Side-chain swaps in a nanobody against the antiterminator Rof

The target is the transcriptional antiterminator Rof from Oceanospirillales.

Target sequence: MPDADPFILDCDLHDYLEIACLFHYRVRLILTDQAPVEGVARTTLTESGSREWLRLDIGSEHRDIELHRLKQLEVLTPNARFREVRFR

Starting nanobody, numbered sequentially rather than by an antibody scheme: QVQLQESGGGLVQAGGSLRLSCVASGRTLSDSINVWFRQAPGKERKFVAAIIGDWIEYAESVKGRFTISRDNAKNTVHLQMNSLKPEDTAVYYCHSRDRRTRRRYWGKGTQVTVSS

In silico complex, binder last:
């Protein structure tokens, strides 16, 4: 049941998300089924059943993006440790 | 049954040094993302220093004064804190995230108090 199975990113790719969150990088997310979204990476969240989310701060609000929807992450913060991660 | 135990906190005069240790049991720290956070009274928990794979990073406020390191043989992460300032006063927390399972673990914290 592919829709019922949790999506788990490869550990090396997930490390980039942790870095972005720890350093509060401003990022642009390219998504599989939605318009791109831009914000400051805040934290990753894990729900029961091993589903994972990336929390972005967008102005005074936040948006949680499930990791299986990520296609690409672009770093907008200058002098960051990386510029781009492709997930799919 | 993973546990993280911080030690090395205490009271120190400004300009002094402390070395914090975080010993893990139940999992190896070399397969984890290891972070020191600190929390001053009434404030959010804030990033201090991290080891992430081959990467080491520091919060801007501690660069040049603090050094994070990992001793894999002793399954321990250290935070050497030099040139301490009163604004470094906080509870320091060891945090580990298992890279494979994504589980997060927190220690109970160790108090660091820097007097002027």
């Amino acid at each position: 049941m592919p829709d019922a199975d949790p999506f788990i990113l490869d550990c090396d790719l997930h490390d980039y998300l942790e870095i972005a969150c720890l350093f509060h990088y401003r990022v642009r997310l390219i998504l599989t089924d939605q318009a791109p979204v831009e914000g400051v990476a805040r934290t990753t969240l894990t729900e029961s059943g091993s589903r994972e989310w990336l929390r972005l701060d967008i102005g005074s609000e936040h948006r949680d993006i499930e990791l299986h929807r990520l296609k690409q992450l672009e770093v907008l913060t200058p002098n960051a440790r990386f510029r781009e991660v492709r997930f799919r | 049954q993973v546990q993280l135990q911080e030690s090395g906190g205490g009271l120190v005069q400004a300009g002094g040094s402390l070395r914090l240790s975080c010993v893990a049991s139940g999992r190896t720290l070399s397969d984890s993302i290891n972070v020191w956070f600190r929390q001053a009274p009434g404030k959010e928990r804030k990033f201090v220093a991290a080891i992430i794979g081959d990467w080491i990073e520091y919060a801007e406020s501690v660069k040049g004064r603090f050094t994070i390191s990992r001793d894999n043989a002793k399954n321990t992460v250290h935070l050497q804190m030099n040139s301490l300032k009163p604004e470094d006063t906080a509870v320091y927390y060891c945090h580990s995230r298992d890279r494979r399972t994504r589980r997060r673990y927190w220690g109970k914290g160790t108090q660091v108090t820097v007097s002027s």

All structures and binding outcomes here are computed predictions, not laboratory measurements.

Trial 1. The swap set A50→P/R97→L/R99→I is predicted to fall far below the template, the best design so far and here the starting nanobody. In the binder's CDR3 loop, R97 forms a salt bridge with target E18 and a hydrogen bond with target T44, while R99 pairs with target D12 and D15. Leucine and isoleucine can make none of these bonds, and the variant has no reliable pose. Lost charge pairing is a likely cause, though proline may also distort CDR2.

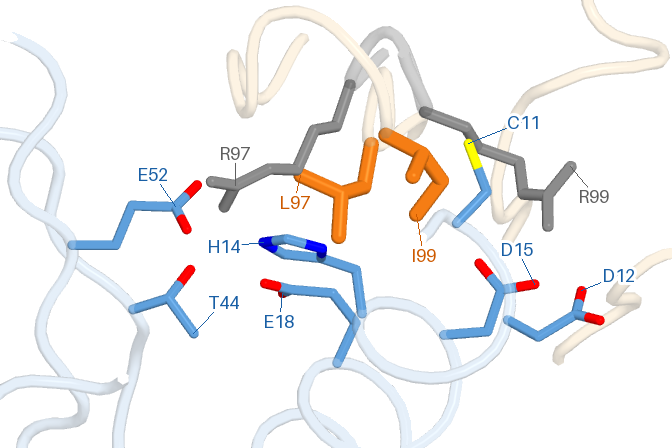
Binder swaps R99→I/R97→L near target D12, D15, E18 and T44, with old side chains gray, new ones orange and target residues blue. Only one of the repeated predictions is pictured each time, with dashes for its possible hydrogen bonds; some don't hold up in repeat predictions, and the text doesn't count them.

Trial 2. The W55→Q/R97→K/R104→T variant is predicted to bind more tightly than the template. Binder K97 keeps the bonds to target E18 and T44. Glutamine only grazes target I19, where tryptophan covered Y16, I19, R81 and F82, and binder T104 loses arginine's hydrogen bonds to target T44. These thinner contacts do not explain the gain, and no single swap can be credited. All three enter the template.

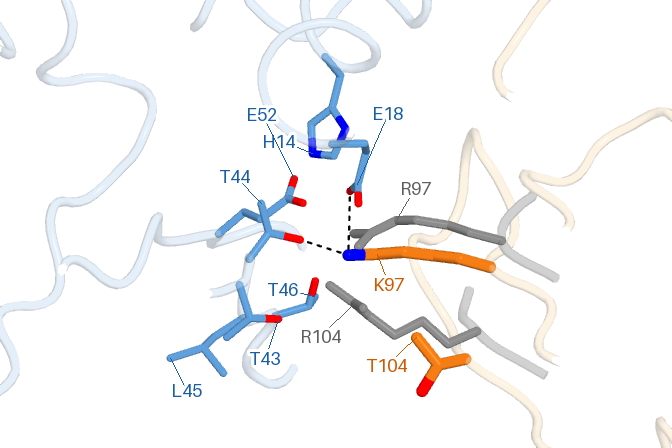
Binder swaps R97→K/R104→T near target H14, E18, T43 and T44.

Trial 3. Q55→L/R99→K against the template: far weaker predicted binding. Binder Q55 has little contact to lose, whereas R99 bridges target D12 and D15. Lysine keeps the charge but lacks arginine's broad guanidinium group, which may suit two neighboring acids better. With no dependable pose for the variant, the leucine cannot be ruled out as the cause.

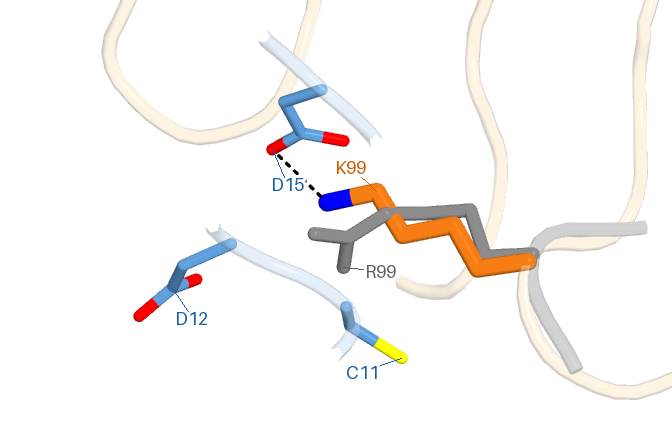
Binder swap R99→K near target C11, D12 and D15.

Trial 4. Predicted binding after V35→I is about the same. Valine at this CDR1 position just reaches target L22, and isoleucine, one carbon larger, rests against it. The closer hydrophobic contact brings no evident benefit, so the template keeps V35.

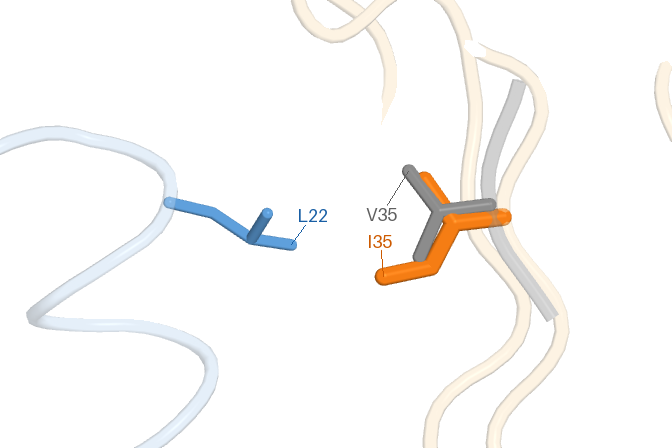
Binder swap V35→I beside target L22.

Trial 5. The set I52→V/Y58→H/R99→H is predicted to underperform the template by a wide margin. Binder I52 lies against D15, I19 and L22 on a target helix, and binder Y58 brushes target F23. Valine shortens the reach toward that helix, while histidine, mostly uncharged at neutral pH, is unlikely to keep the salt bridges of binder R99. Either loss could matter, but no convincing complex emerges.

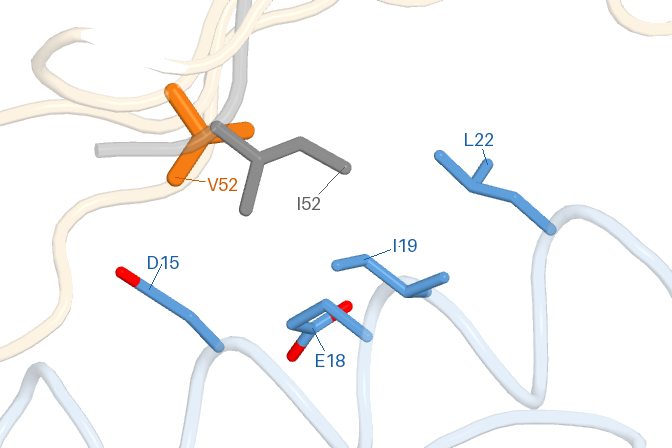
Binder swap I52→V, laid onto the template's pose, near target D15, E18, I19 and L22.

Trial 6. The N34→D/K97→Y/R100→G variant is expected to bind far less tightly than the template. Of the three original binder residues, only K97 holds the target steadily, through E18 and T44. Tyrosine cannot replace its salt bridge, and the swaps together lower the net charge by three units opposite an acidic surface. Both effects may contribute, though the variant's placement is too uncertain to tell.

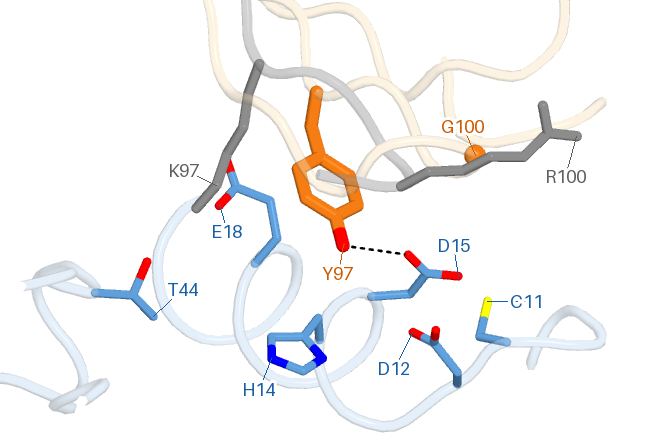
Binder swaps K97→Y/R100→G with target D12, D15, E18 and T44.

Trial 7. I33→F/D54→S/K97→R against the template: much weaker in prediction. Binder I33 leans on target E18, binder D54 has no lasting contact, and arginine at 97 already pairs with target E18 in the starting design. Two larger side chains near that glutamate might crowd each other, but without a trustworthy pose the cause stays open.

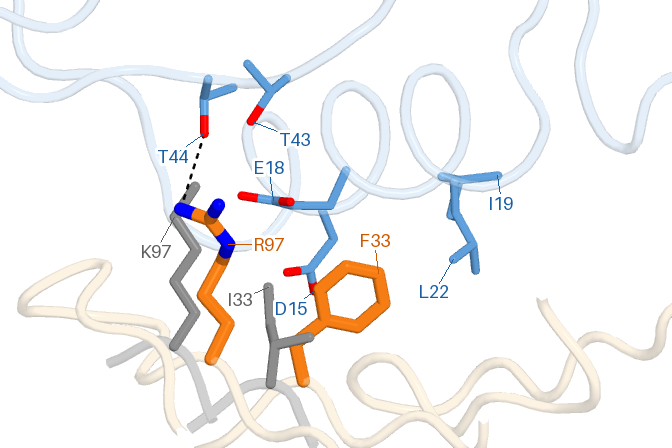
Binder swaps K97→R/I33→F near target D15, E18, L22 and T44.

Trial 8. Computed binding after I52→M/Q55→W/K97→R is far weaker. Two swaps restore starting residues, so the variant differs from the starting nanobody only by M52 and T104, yet it finds no reliable pose. Flexible methionine may fit target D15, I19 and L22 less well than isoleucine, or binder R97 may be unfavorable alongside T104.

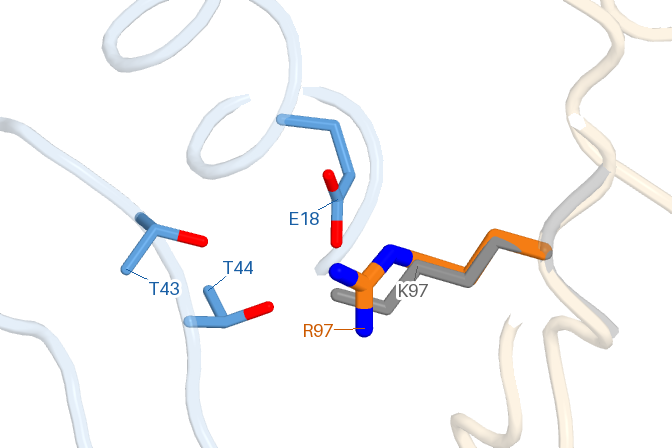
Binder swap K97→R, laid onto the template's pose, near target E18, T43 and T44.

Trial 9. The set I33→E/R99→H/R102→S is predicted to trail the template badly. Binder R102 lies along target H14 and T46 and forms a salt bridge with target E52. Replacing it and binder R99 removes the partners of three target acids, while the new glutamate would face target E18. Poor charge complementarity is the natural inference, although the complex cannot be modelled with confidence.

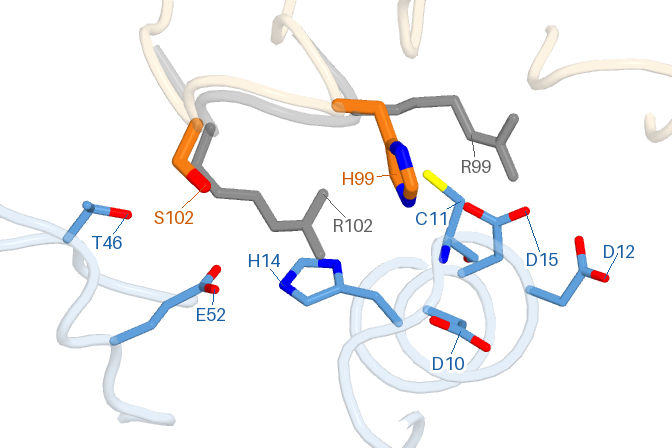
Binder swaps R102→S/R99→H, laid onto the template's pose, near target D12, H14, D15 and E52.

Trial 10. Taken alone, Q55→W is expected to tighten binding relative to the template. Where glutamine hardly reaches target I19, the indole ring rests on both Y16 and I19, and binder I52 gains a contact with target E18. The gain belongs to this one swap, probably because a large aromatic group buries more of the hydrophobic patch. It also suggests that trial 2 succeeds despite losing tryptophan. W55 returns to the template.

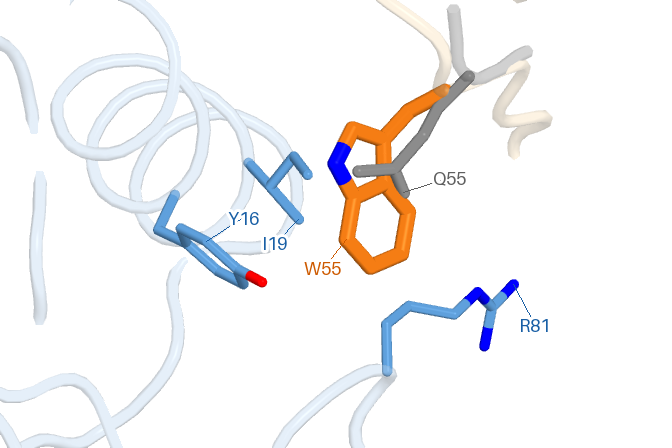
Binder swap Q55→W near target Y16, I19 and R81.

Trial 11. I52→W/Y58→H/R102→M against the template: far weaker as modelled. Binder I52 sits against target D15, E18, I19 and L22, where tryptophan may be too bulky. Methionine cannot keep arginine's salt bridge to target E52, and binder Y58 has only a glancing contact with target F23 at stake. No secure pose is available to check these readings.

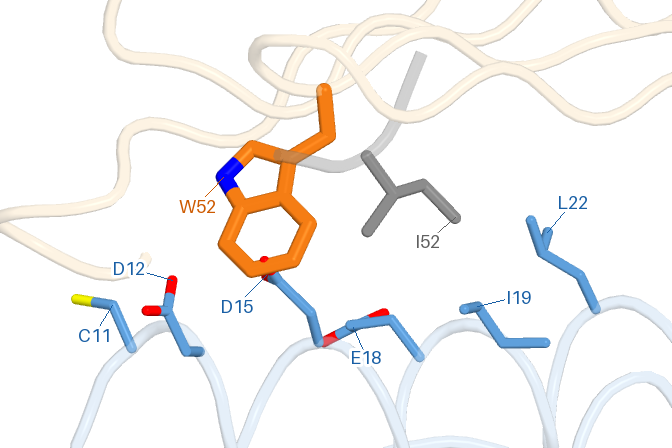
Binder swap I52→W, laid onto the template's pose, near target D15, E18, I19 and L22.

Trial 12. Predicted binding after I33→V/N34→D is stronger. Valine only skims target D15 and E18, where isoleucine pressed on E18, and binder position 34 has no steady contact before or after. Elsewhere, binder W55 gains target R81, and binder R102 gains a hydrogen bond to the backbone of target L9. The altered CDR1 may let the nanobody settle a little differently. Both swaps are carried forward.

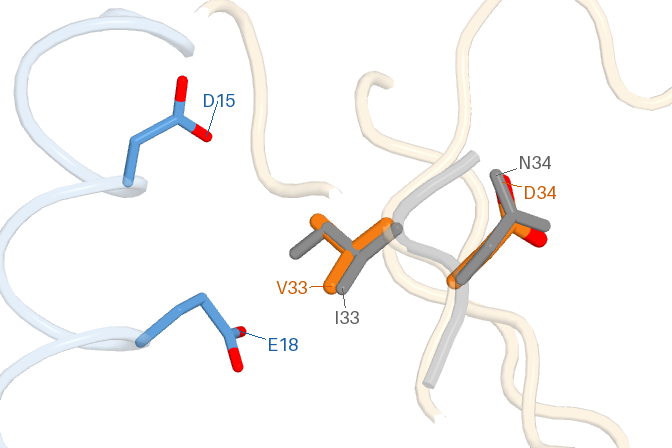
Binder swaps I33→V/N34→D with target D15 and E18.

Trial 13. The set E57→G/K97→Q/T104→K is predicted to outperform the template. Two salt bridges disappear, from binder E57 to target R81 and from binder K97 to target E18. In exchange, binder K104 hydrogen-bonds to target T43 and T44, including the T44 backbone. Target L22 trades binder I52 for framework F37, binder W55 shifts from target Y16 to F23, and binder R102 leaves target T46. The new bonds and repacking apparently outweigh the losses, and all three swaps join the template.

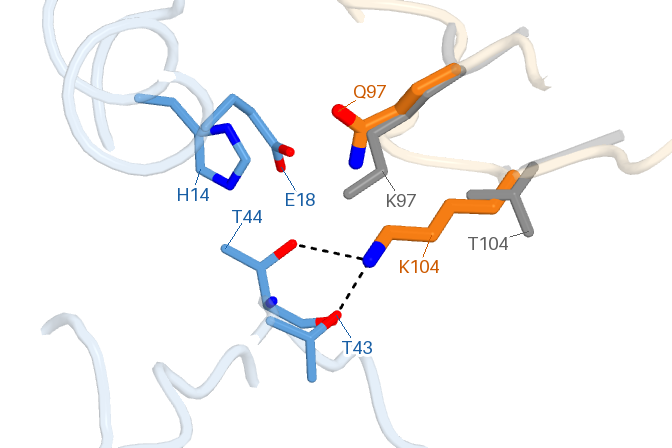
Binder swaps K97→Q/T104→K near target H14, E18, T43 and T44.

Trial 14. The V33→F/I52→K variant is expected to bind more tightly than the template. Phenylalanine spreads across target D15, E18, I19 and L22, where valine only grazed D15. Lysine gives up isoleucine's contacts with target E18 and I19 but forms a salt bridge with D15, and binder I56 gains a backbone hydrogen bond to target R81. The swaps may cooperate, with the ring covering surface that isoleucine vacates, which would fit the poor showing of binder F33 alongside I52 in trial 7. Both enter the template.

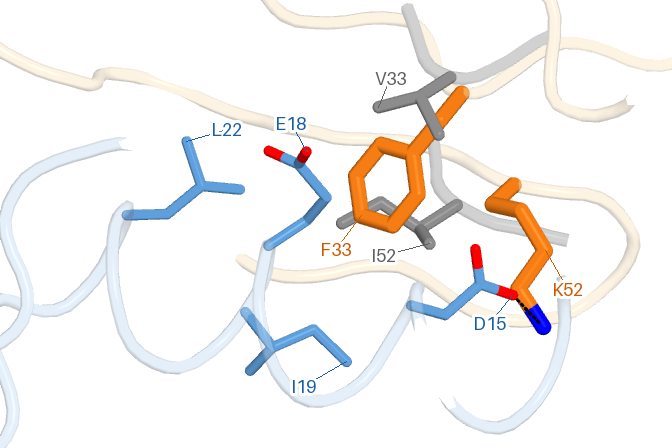
Binder swaps I52→K/V33→F near target D15, E18, I19 and L22.

Trial 15. G57→A/R102→P against the template: far weaker computed binding. Binder R102 bonds to the target's L9 backbone, H14 and E52. Proline can supply none of these side-chain bonds and may bend CDR3. That seems a likelier cause than a methyl group at binder position 57, which scarcely meets target R81, but the variant has no settled pose.

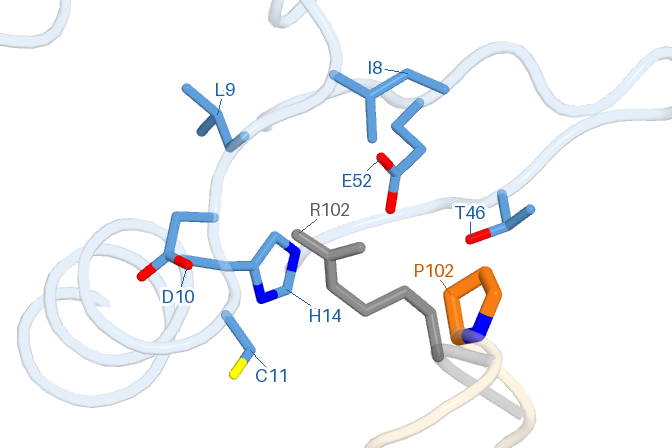
Binder swap R102→P, laid onto the template's pose, near target L9, H14 and E52.

Trial 16. Modelled binding after V35→Y/R99→L is much weaker. Leucine removes the charge that pairs with target D12 and D15, and tyrosine puts a large ring where valine already meets target L22. Lost salt bridges, crowding or both could explain why no credible complex emerges.

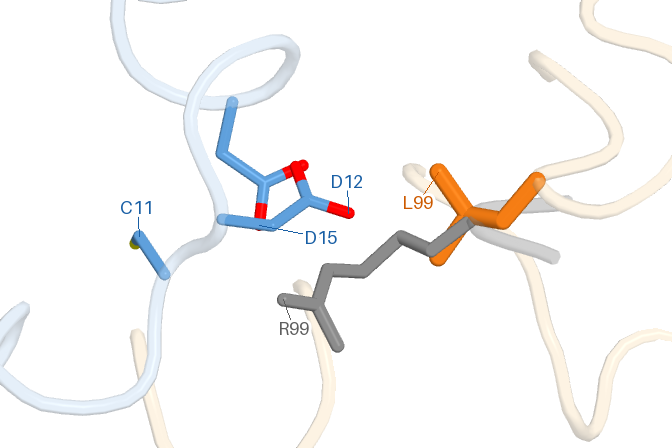
Binder swap R99→L near target C11, D12 and D15.

Trial 17. The set F33→W/Y58→N/R102→G is predicted to stand far below the template. Tryptophan keeps phenylalanine's contacts and adds a hydrogen bond to target D15, while asparagine, like tyrosine, only brushes target F23. Glycine loses the bonds to target L9, H14 and E52, and binder F37 comes away from target L22. The missing arginine is the clearest loss, though the larger ring may also disturb nearby packing.

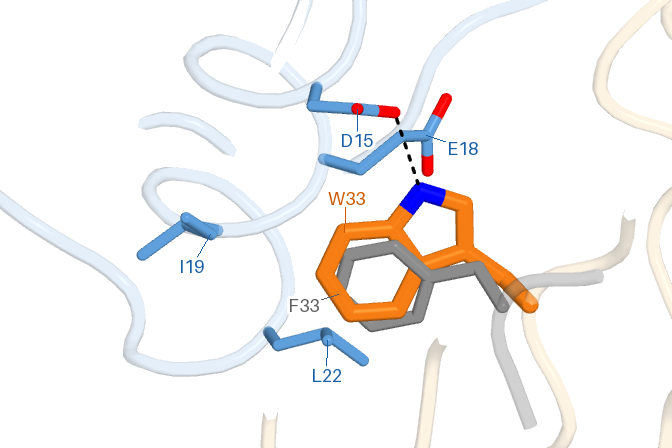
Binder swap F33→W near target D15, E18, I19 and L22.

Trial 18. Taken alone, F33→Y is expected to bind far less tightly than the template. The ring still rests on target E18 and L22 but loses D15 and I19. The only addition is a hydroxyl, which probably lacks room or is costly to bury, displacing the ring from part of the helix.

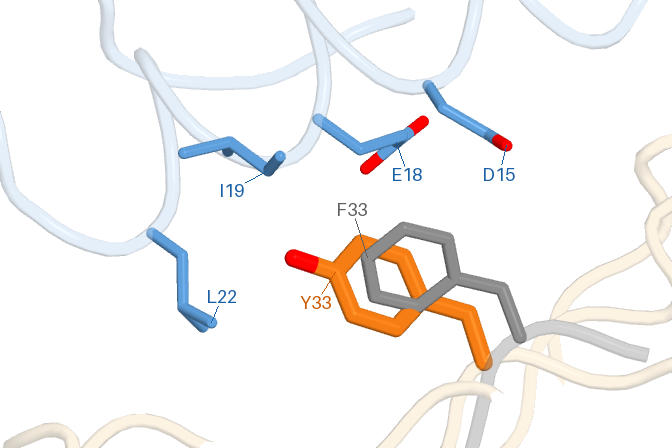
Binder swap F33→Y near target D15, E18, I19 and L22.

Trial 19. A50→V/R99→K against the template: far weaker in prediction. Valine makes fuller contact with target L22, lysine keeps the salt bridges to target D12 and D15, and binder I56 loses its backbone hydrogen bond to target R81. Lysine also lacks arginine's contact with target C11. These modest changes only partly explain the drop. Together with trial 3, they suggest that charge alone is not enough at binder position 99, although valine could instead be displacing CDR2.

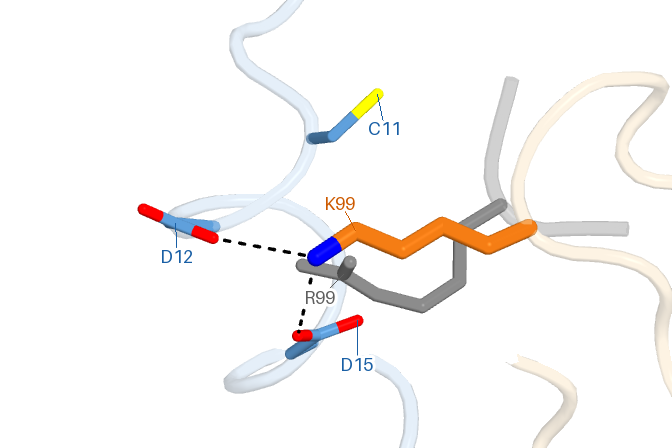
Binder swap R99→K beside target C11, D12 and D15.

The best design is the variant from trial 14, which differs from the start by I33→F/N34→D/I52→K/E57→G/R97→Q/R104→K. It is predicted to bind far better than the starting nanobody, with a confidently modelled interface.

Final sequence: QVQLQESGGGLVQAGGSLRLSCVASGRTLSDSFDVWFRQAPGKERKFVAAIKGDWIGYAESVKGRFTISRDNAKNTVHLQMNSLKPEDTAVYYCHSQDRRTRRKYWGKGTQVTVSS

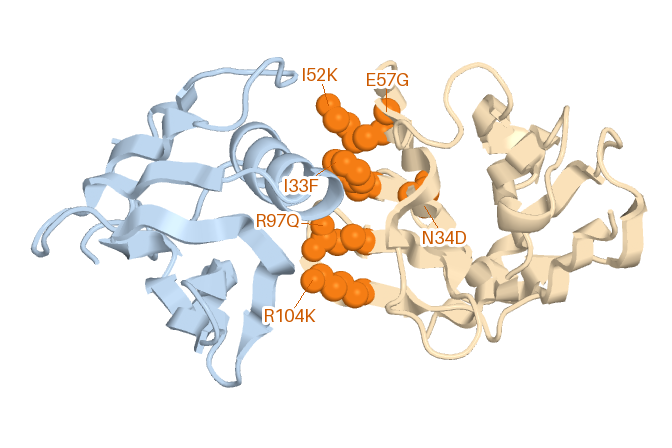
The final complex, with the target pale blue, the binder pale orange and side chains that differ from the start as orange spheres.

Against Rof, the predictions favor positive side chains placed to meet particular acids. Binder R99 pairs with target D12 and D15, binder K52 with target D15, and binder R102 with target E52 while also bonding to H14 and the L9 backbone. Every variant lacking either arginine is predicted to fare far worse, although neither is ever replaced alone. Not every salt bridge is needed: in the final design, neutral binder Q97 hydrogen-bonds to target E18, and binder position 57 is glycine.

The predictions also favor close hydrophobic cover for target I19, L22 and F23, supplied by binder F33, V35 and W55 with framework F37 and F47. Single swaps support tryptophan over glutamine at 55 and phenylalanine over tyrosine at 33, where the ring may depend on K52, while 35 accepts valine or isoleucine. Polar links complete the interface, from binder K104 to target T44, binder E44 to target R42, and the binder I56 backbone to target R81.

The changes to avoid in the binder are a ring hydroxyl at 33 and replacement of R99 or R102, even by lysine in the case of R99. Bulky aromatics at 35 and 52 also look unfavorable, on the less certain evidence of combined swaps.